The target is an acyl carrier protein from Streptomyces.

Target sequence: MEQNEILENILEFLAKMPGWRGEVTADTQVLDTGQLDSLGIITLMSYIEDSLKVSIPESEFRFERFSTPRSIADLVQENSDGPVVA

Starting nanobody, numbered sequentially along the chain: QVQLQESGGGLVQPGGSLRLSCAASGSSISDYVMGWYRQPPGKQREWVATIFRSGRTLYADSVKGRFAISRDNAKNTVYLQMNDLKPEDTAVYYCNAFRRGRHSWGQGTQVTVSS

Structure prediction before any mutation:
Amino acid sequence: MEQNEILENILEFLAKMPGWRGEVTADTQVLDTGQLDSLGIITLMSYIEDSLKVSIPESEFRFERFSTPRSIADLVQENSDGPVVA
Amino acid sequence: QVQLQESGGGLVQPGGSLRLSCAASGSSISDYVMGWYRQPPGKQREWVATIFRSGRTLYADSVKGRFAISRDNAKNTVYLQMNDLKPEDTAVYYCNAFRRGRHSWGQGTQVTVSS
Repeated sequence: MEQNEILENILEFLAKMPGWRGEVTADTQVLDTGQLDSLGIITLMSYIEDSLKVSIPESEFRFERFSTPRSIADLVQENSDGPVVA
Repeated sequence: QVQLQESGGGLVQPGGSLRLSCAASGSSISDYVMGWYRQPPGKQREWVATIFRSGRTLYADSVKGRFAISRDNAKNTVYLQMNDLKPEDTAVYYCNAFRRGRHSWGQGTQVTVSS
């Protein structure tokens, strides 16, 4: 899956999250603004695993990686050929 | 419409262990991403552990190596085994179920770690 496709999926998912407020682009500082909190990060991880079929290893899972949608898409791309979640 | 009920909380000394249970009803947890969150006194709720539908687990840094989340889909129950408990683990612990963009929460169970 291409990085720009991953990014589009992330942006669409964030915009549709219950309670999401404000506009979001690839470089929006979603952690600093409080738009994405720990519950939101785990929600997004669930989407990544279940819908995008990407497993992010615990050793690479850090909240700082969720600072912008671009950083999230990079994290997903880095792990795109990891073990298939079944 | 899954309904969640936590149990197993209590008072324990530092270094001790507790096992929390989260019994689900109304739906099978096999379709859900399950998790534990906690709210320490006077603080915001914080994430503790998640178990995905695949059985994969993730843990907050503060509990890695001490806590273990597990699920028993046949009993429709999720567990949190808490070992080497510390005073900072004192909190109300909440079970969470996530499916299709929606979260369901239990009522919480109190864990108190007191020296």

All structures and binding changes here are computed, not measured, and reflect how a structure prediction model judges each variant's interface.

## Step 1: V33H and R56I

Replacing V33 in CDR1 and R56 in CDR2 is predicted to make binding far worse, leaving no reliable pose. V33 rests against target S46, while R56 forms a salt bridge with target E49 and hydrogen-bonds to the target's I56 backbone. Isoleucine can make neither bond, and histidine may crowd S46. The starting design remains the parent sequence, the best so far, on which each step builds.

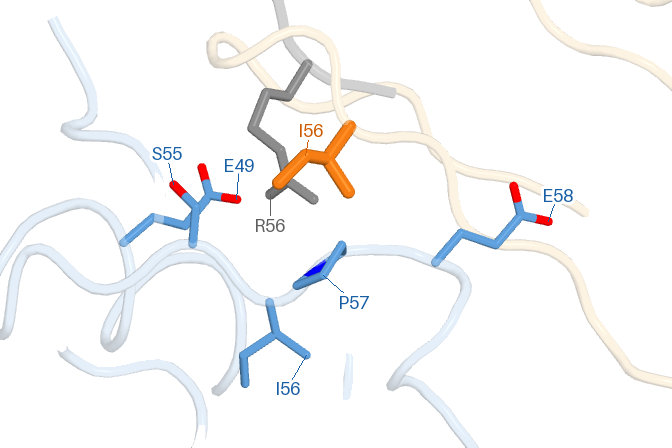
R56I near target E49, S55 and I56, with the old side chain gray, the new one orange and target residues blue. Each close-up shows one of several predicted models, with close polar atoms joined by dashes; the text counts only contacts that most of the models share.

## Step 2: T50M and F52M

With these CDR2 replacements, the nanobody is far less likely to bind, by the model, and has no dependable placement. T50 contacts target I42, and F52 lies across target M45, S46 and E49. A flexible methionine may be a poor substitute for that flat ring, though the replacements cannot be judged separately.

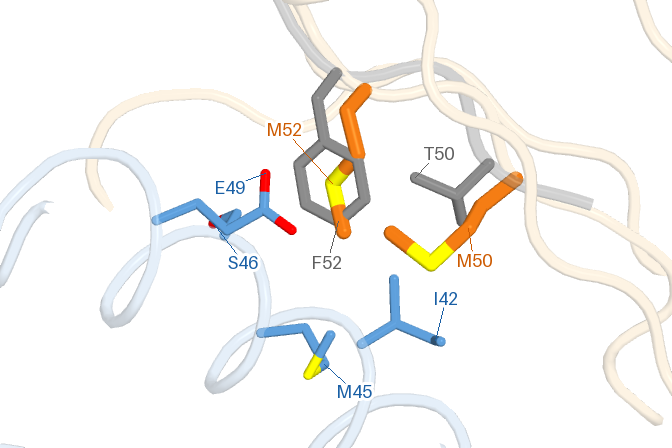
F52M and T50M near target I42, M45, S46 and E49.

## Step 3: F52L, R56Q and L58H

This CDR2 trio is expected to hurt badly, and the pose becomes uncertain. It removes the ring at 52 and the positive charge facing target E49. It also puts a more polar residue where L58 packs against target E58 and F61. Any of these could be responsible.

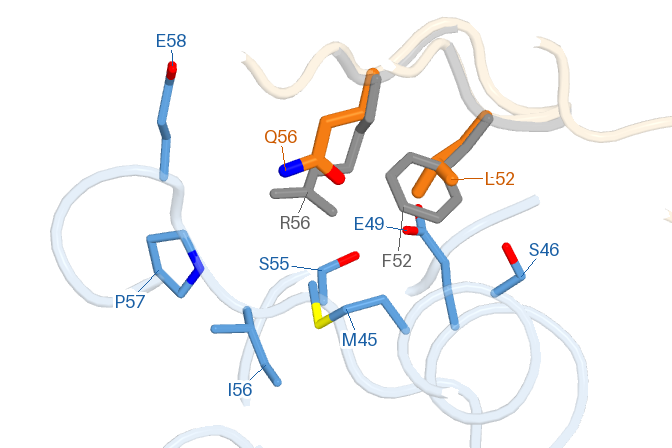
R56Q and F52L, laid onto the parent's pose, near target M45, E49 and I56.

## Step 4: R53N and L58P

Predicted binding is far worse with this CDR2 pair, and no convincing complex forms. Asparagine cannot keep R53's salt bridge with target D50. Proline shortens the side chain facing target F61 and may distort the nanobody's backbone.

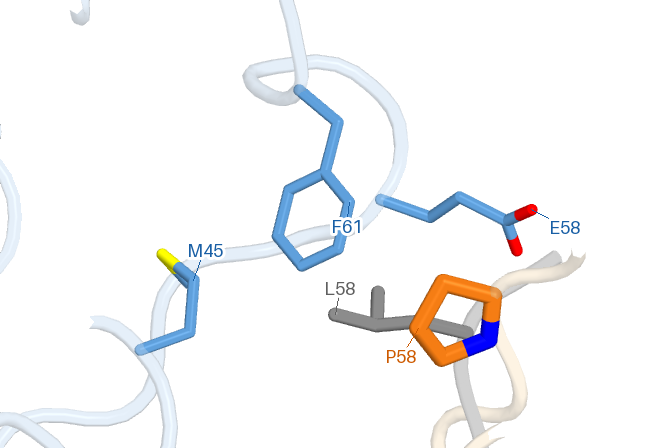
L58P near target M45, E58 and F61.

## Step 5: F52L and L58K

By the model, this variant is much less likely to bind, and its position is unresolved. Lysine might seem to suit the acidic target E58, but it also brings charge toward the nonpolar target F61. Losing the F52 ring could equally explain the result.

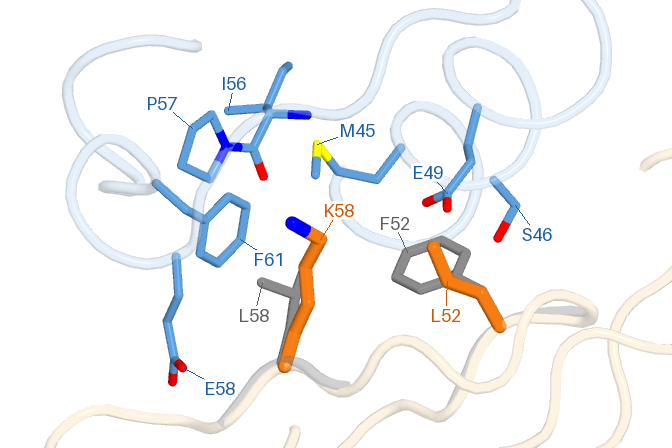
L58K and F52L, laid onto the parent's pose, near target M45, E49, E58 and F61.

## Step 6: F52L and R53W

These neighboring replacements are expected to hurt severely, again without a trustworthy pose. Tryptophan trades the salt bridge to target D50 for bulk, and leucine offers less flat surface to target M45 and S46. Every variant lacking F52 so far has lost its pose, which suggests that the ring matters.

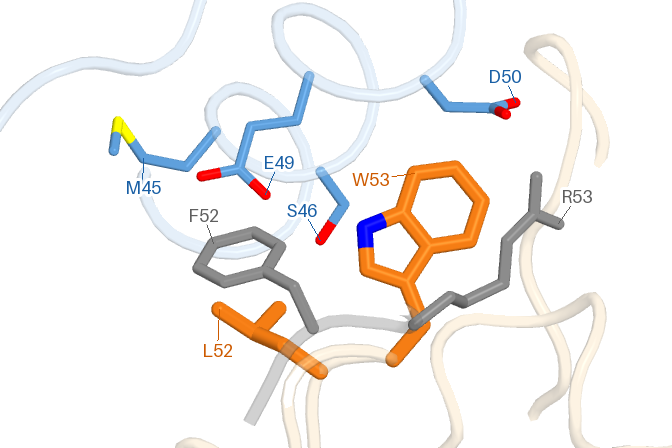
R53W and F52L near target M45, S46, E49 and D50.

## Step 7: R53Q and Y59G

This CDR2 variant is predicted to bind about as well as the parent sequence, which is kept. Q53 only grazes target D50. Y59 hardly met target E58, whereas G59 reaches it with a backbone hydrogen bond, although the nanobody's framework K64 loses its salt bridge to E58. The R53 salt bridge appears dispensable, at least in this combination.

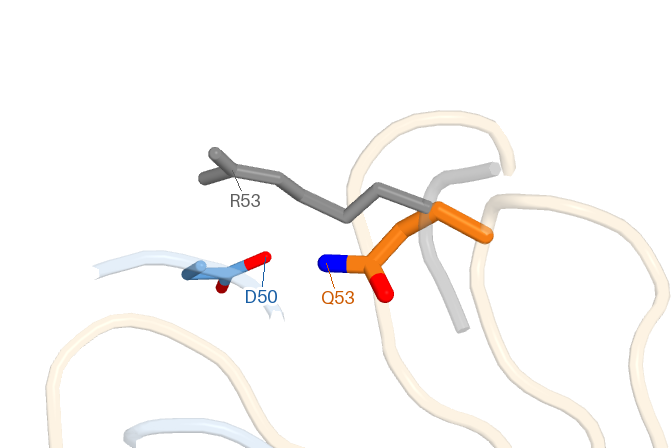
R53Q beside target D50.

## Step 8: L58A and Y59M

The pair makes binding far less likely, by the model, with no settled pose. Alanine is probably too short to reproduce L58's packing on target E58 and F61. Y59 had little contact to lose, so suspicion falls mainly on position 58.

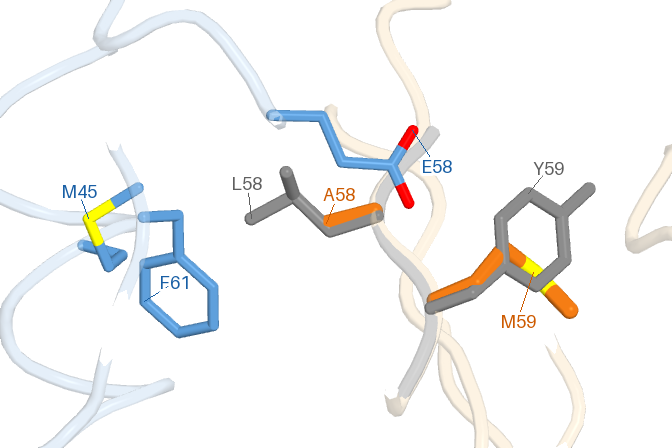
L58A and Y59M, laid onto the parent's pose, near target M45, E58 and F61.

## Step 9: V33H and F52R

Together these are predicted to bind far worse and yield no reliable complex. Arginine could in principle pair with target E49, but it replaces a ring that covers the hydrophobic target M45. Histidine again adds bulk beside target S46, so either replacement may be at fault.

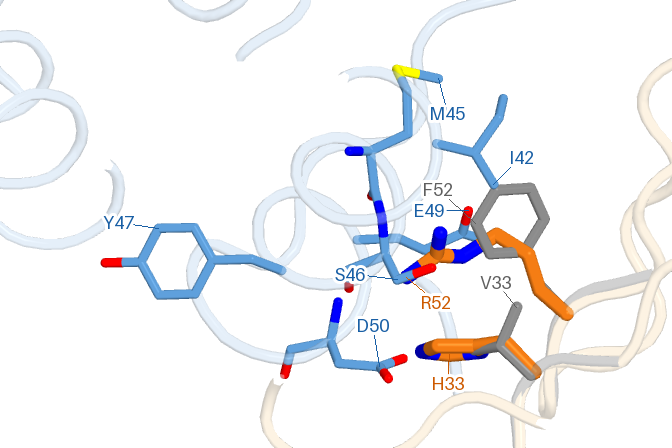
F52R and V33H, laid onto the parent's pose, near target M45, S46 and E49.

## Step 10: R56K and L58I

These conservative replacements are expected to hurt, and the parent sequence stays. K56 keeps the salt bridge to target E49 and the hydrogen bond to the target's I56 backbone, but loses packing on target S55. I58 still meets target E58 and F61. Shape may therefore matter as well as charge and hydrophobicity.

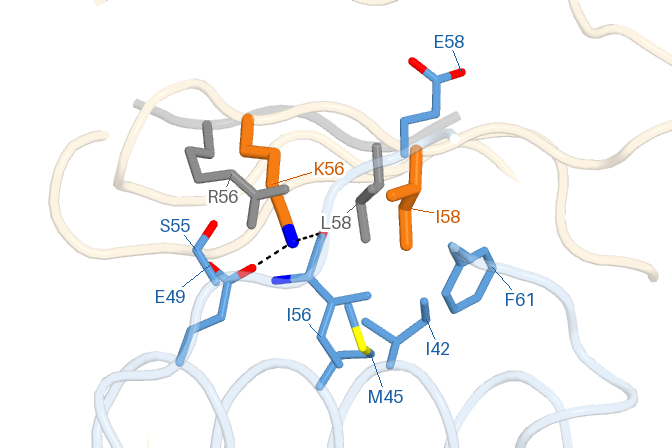
R56K and L58I near target E49, S55, I56, E58 and F61.

## Step 11: F98Y and G101A

With these CDR3 replacements, the nanobody is predicted to bind better and becomes the new parent sequence. Y98 lies on target T43 and S46 as F98 did, and A101, like glycine, only brushes target P18. The nanobody's R56 gains packing on target E49, but the contacts do not clearly explain the improvement.

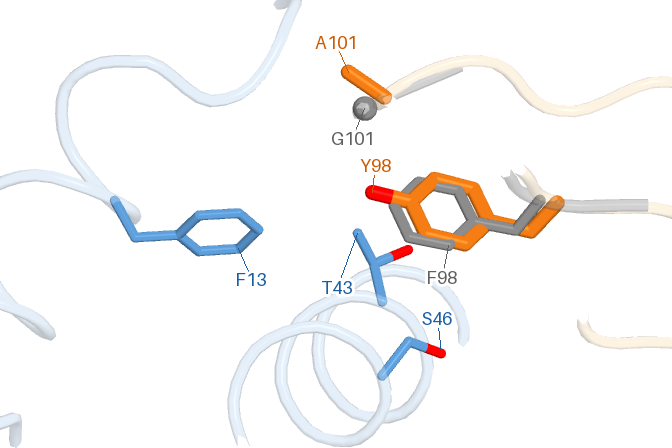
F98Y and G101A near target F13, T43 and S46.

## Step 12: T50M and L58I

Changing these CDR2 residues is expected to hurt greatly, and the pose is no longer dependable. Methionine lengthens the side chain at target I42, while isoleucine branches closer to the backbone than leucine does beside target F61. The two may fit poorly together on these neighboring surfaces.

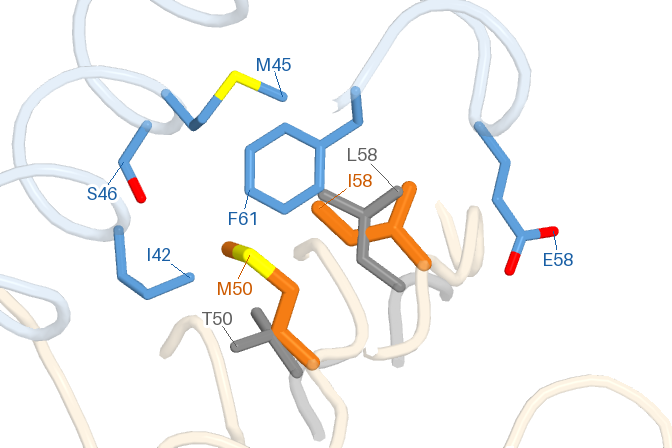
L58I and T50M near target I42, M45, E58 and F61.

## Step 13: L58M, Y98L and A101I

This variant is more likely to bind, by the model, and all three replacements carry forward. M58 keeps target E58 and F61 and also reaches M45. L98 packs on target I42 and T43, and I101 on target F13 and P18. The wider hydrophobic coverage plausibly outweighs the packing lost between T50 and target I42 and between R56 and target E49.

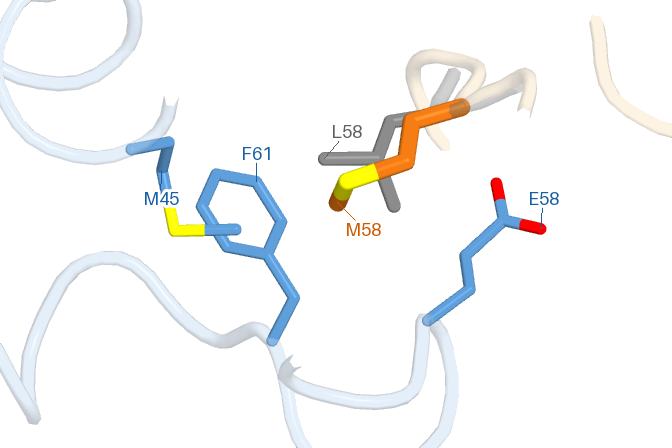
L58M near target M45, E58 and F61.

## Step 14: T50M and Y59S

Predicted binding is better with this pair, which joins the parent sequence. M50 packs on target I42, which T50 had come to only skim. S59 keeps the backbone hydrogen bond that Y59 now made to target E58 and adds one through its hydroxyl. Elsewhere, L98 gains contact with target S46 as F52 loses it, and R56 loses a hydrogen bond to target S55.

T50M accompanied large predicted losses in steps 2 and 12. Its effect may depend on its neighbors, here F52 and M58.

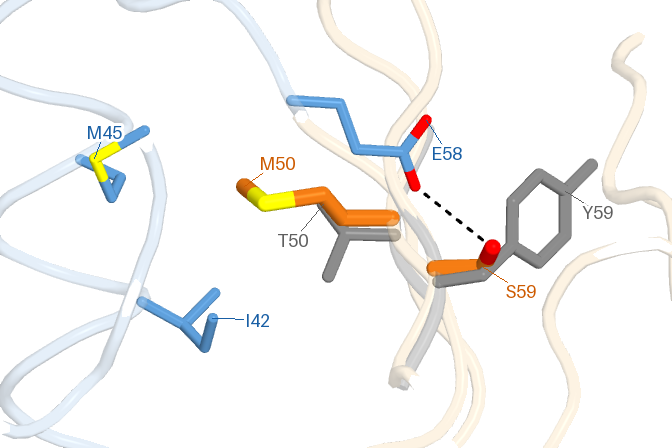
Y59S and T50M near target I42, M45 and E58.

## Step 15: I101V and H103K

The nanobody is predicted to bind far worse with these CDR3 replacements, so neither is kept. V101 retains target F13 and adds M17 and P18. K103 still packs on target L39 but lacks histidine's hydrogen bond to target T43. That lost bond is a plausible cause, and extra contacts at 101 do not rescue the variant.

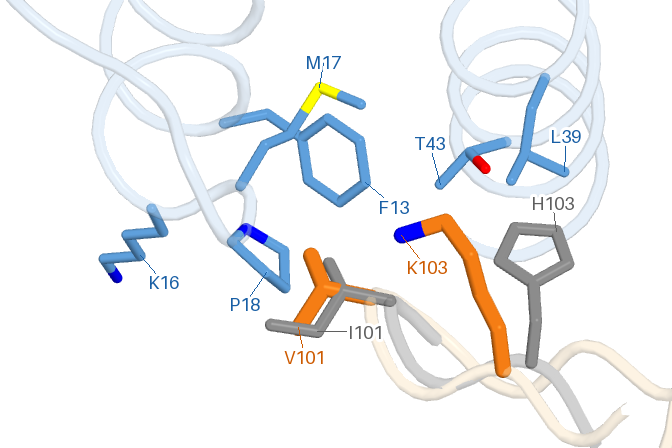
I101V and H103K near target F13, P18, L39 and T43.

## Step 16: S54G and I101A

These replacements are expected to make little difference, and the parent sequence is unchanged. S54, in CDR2, was by now only grazing target E49, so glycine gives up little. A101 still packs on target F13, suggesting that a methyl group can suffice here.

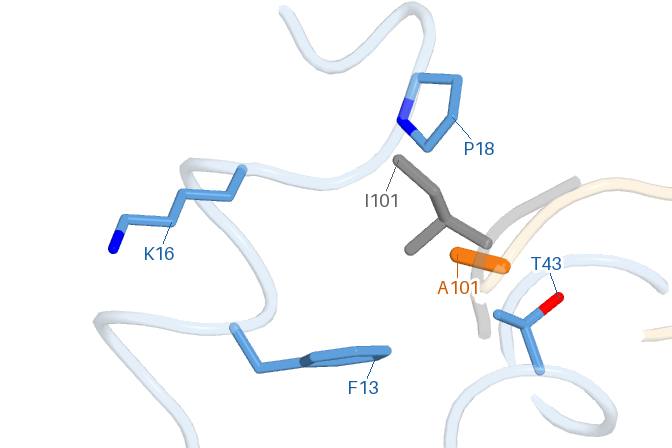
I101A near target F13, K16, P18 and T43.

## Step 17: S59Y and I101G

Restoring these starting residues makes binding less likely, by the model, so the parent sequence stands. Y59 keeps only the backbone hydrogen bond to target E58, and G101 no longer packs on target F13. The nanobody also loses W47's packing on target F63, F52's on target M45 and K64's salt bridge with target E58. The loosening seems to spread beyond the replaced sites.

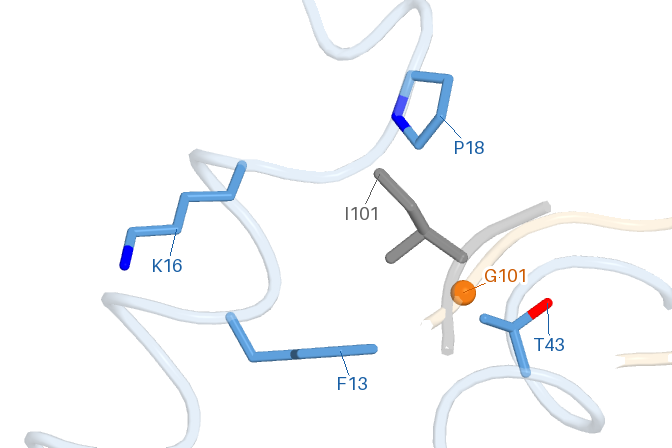
I101G near target F13, K16, P18 and T43.

## Step 18: V33L, L98Q and I101N

This combination is predicted to bind worse and is set aside. L33 stays on target S46. Q98 hydrogen-bonds to the target's T43 backbone but leaves S46, and N101 contacts target F13, M17 and P18. The nanobody's S59 loses its side-chain bond to target E58. Burying amides against largely nonpolar surface may cost more than the new contacts return.

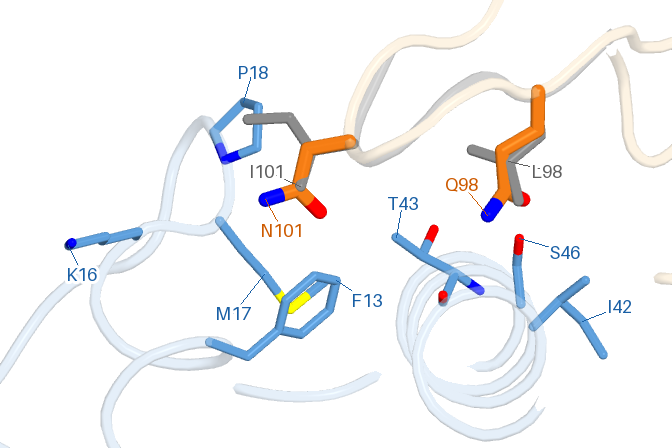
I101N and L98Q near target F13, M17, P18, T43 and S46.

## Step 19: R56Y, R100E and H103L

These replacements are expected to hurt heavily, and no credible pose remains. R100, in CDR3, sits close to the similarly charged target K16, so glutamate could relieve repulsion. However, tyrosine removes the salt bridge to target E49, and leucine cannot hydrogen-bond to target T43. Those losses may mask any benefit at 100.

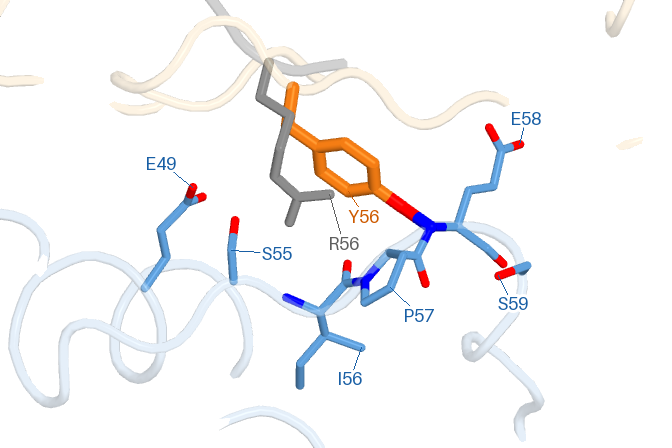
R56Y near target E49, S55, I56 and E58.

## What the predictions favor

The best design comes from step 14 and differs from the start by T50M, L58M, Y59S, F98L and G101I. It is predicted to bind far better than the starting nanobody, with a confidently modelled interface.

Final sequence: QVQLQESGGGLVQPGGSLRLSCAASGSSISDYVMGWYRQPPGKQREWVAMIFRSGRTMSADSVKGRFAISRDNAKNTVYLQMNDLKPEDTAVYYCNALRRIRHSWGQGTQVTVSS

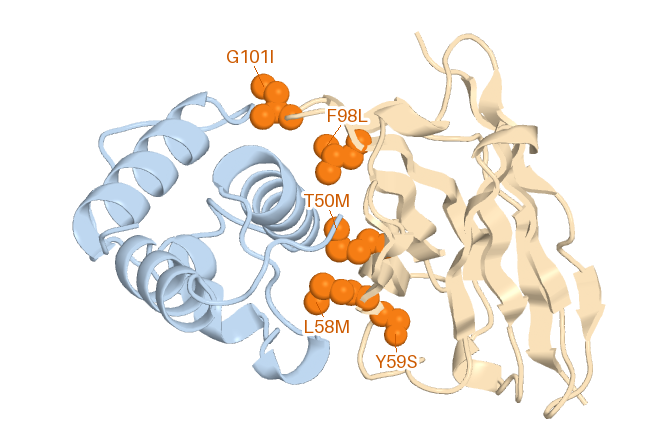
The whole final complex, with the target pale blue, the nanobody pale orange and side chains that differ from the start as orange spheres.

The predictions favor hydrophobic coverage of the target's helical surface from L39 to S46 and its nearby phenylalanines. The nanobody's framework supplies Y37 and W105 against target L39, and W47 against target I42, F61 and F63, though none was varied. The loops add V33 on target S46, F52 and M58 on target M45, M50 on target I42, and L98 on target T43 and S46. At 101, a nonpolar side chain reaching target F13 is favored, and alanine appears sufficient.

Specific polar partners complete the modelled interface: R56 for target E49 and the I56 backbone, S59 and K64 for target E58, and H103 for target T43. Nanobody positions 53 and 54 seem more tolerant.

The predictions argue against replacing F52, R56 or H103, against histidine at 33, against short, polar or beta-branched residues at 58, and against amides at 98 and 101. Because every replacement came with others, these preferences are inferences, and each is best judged alongside its neighbors.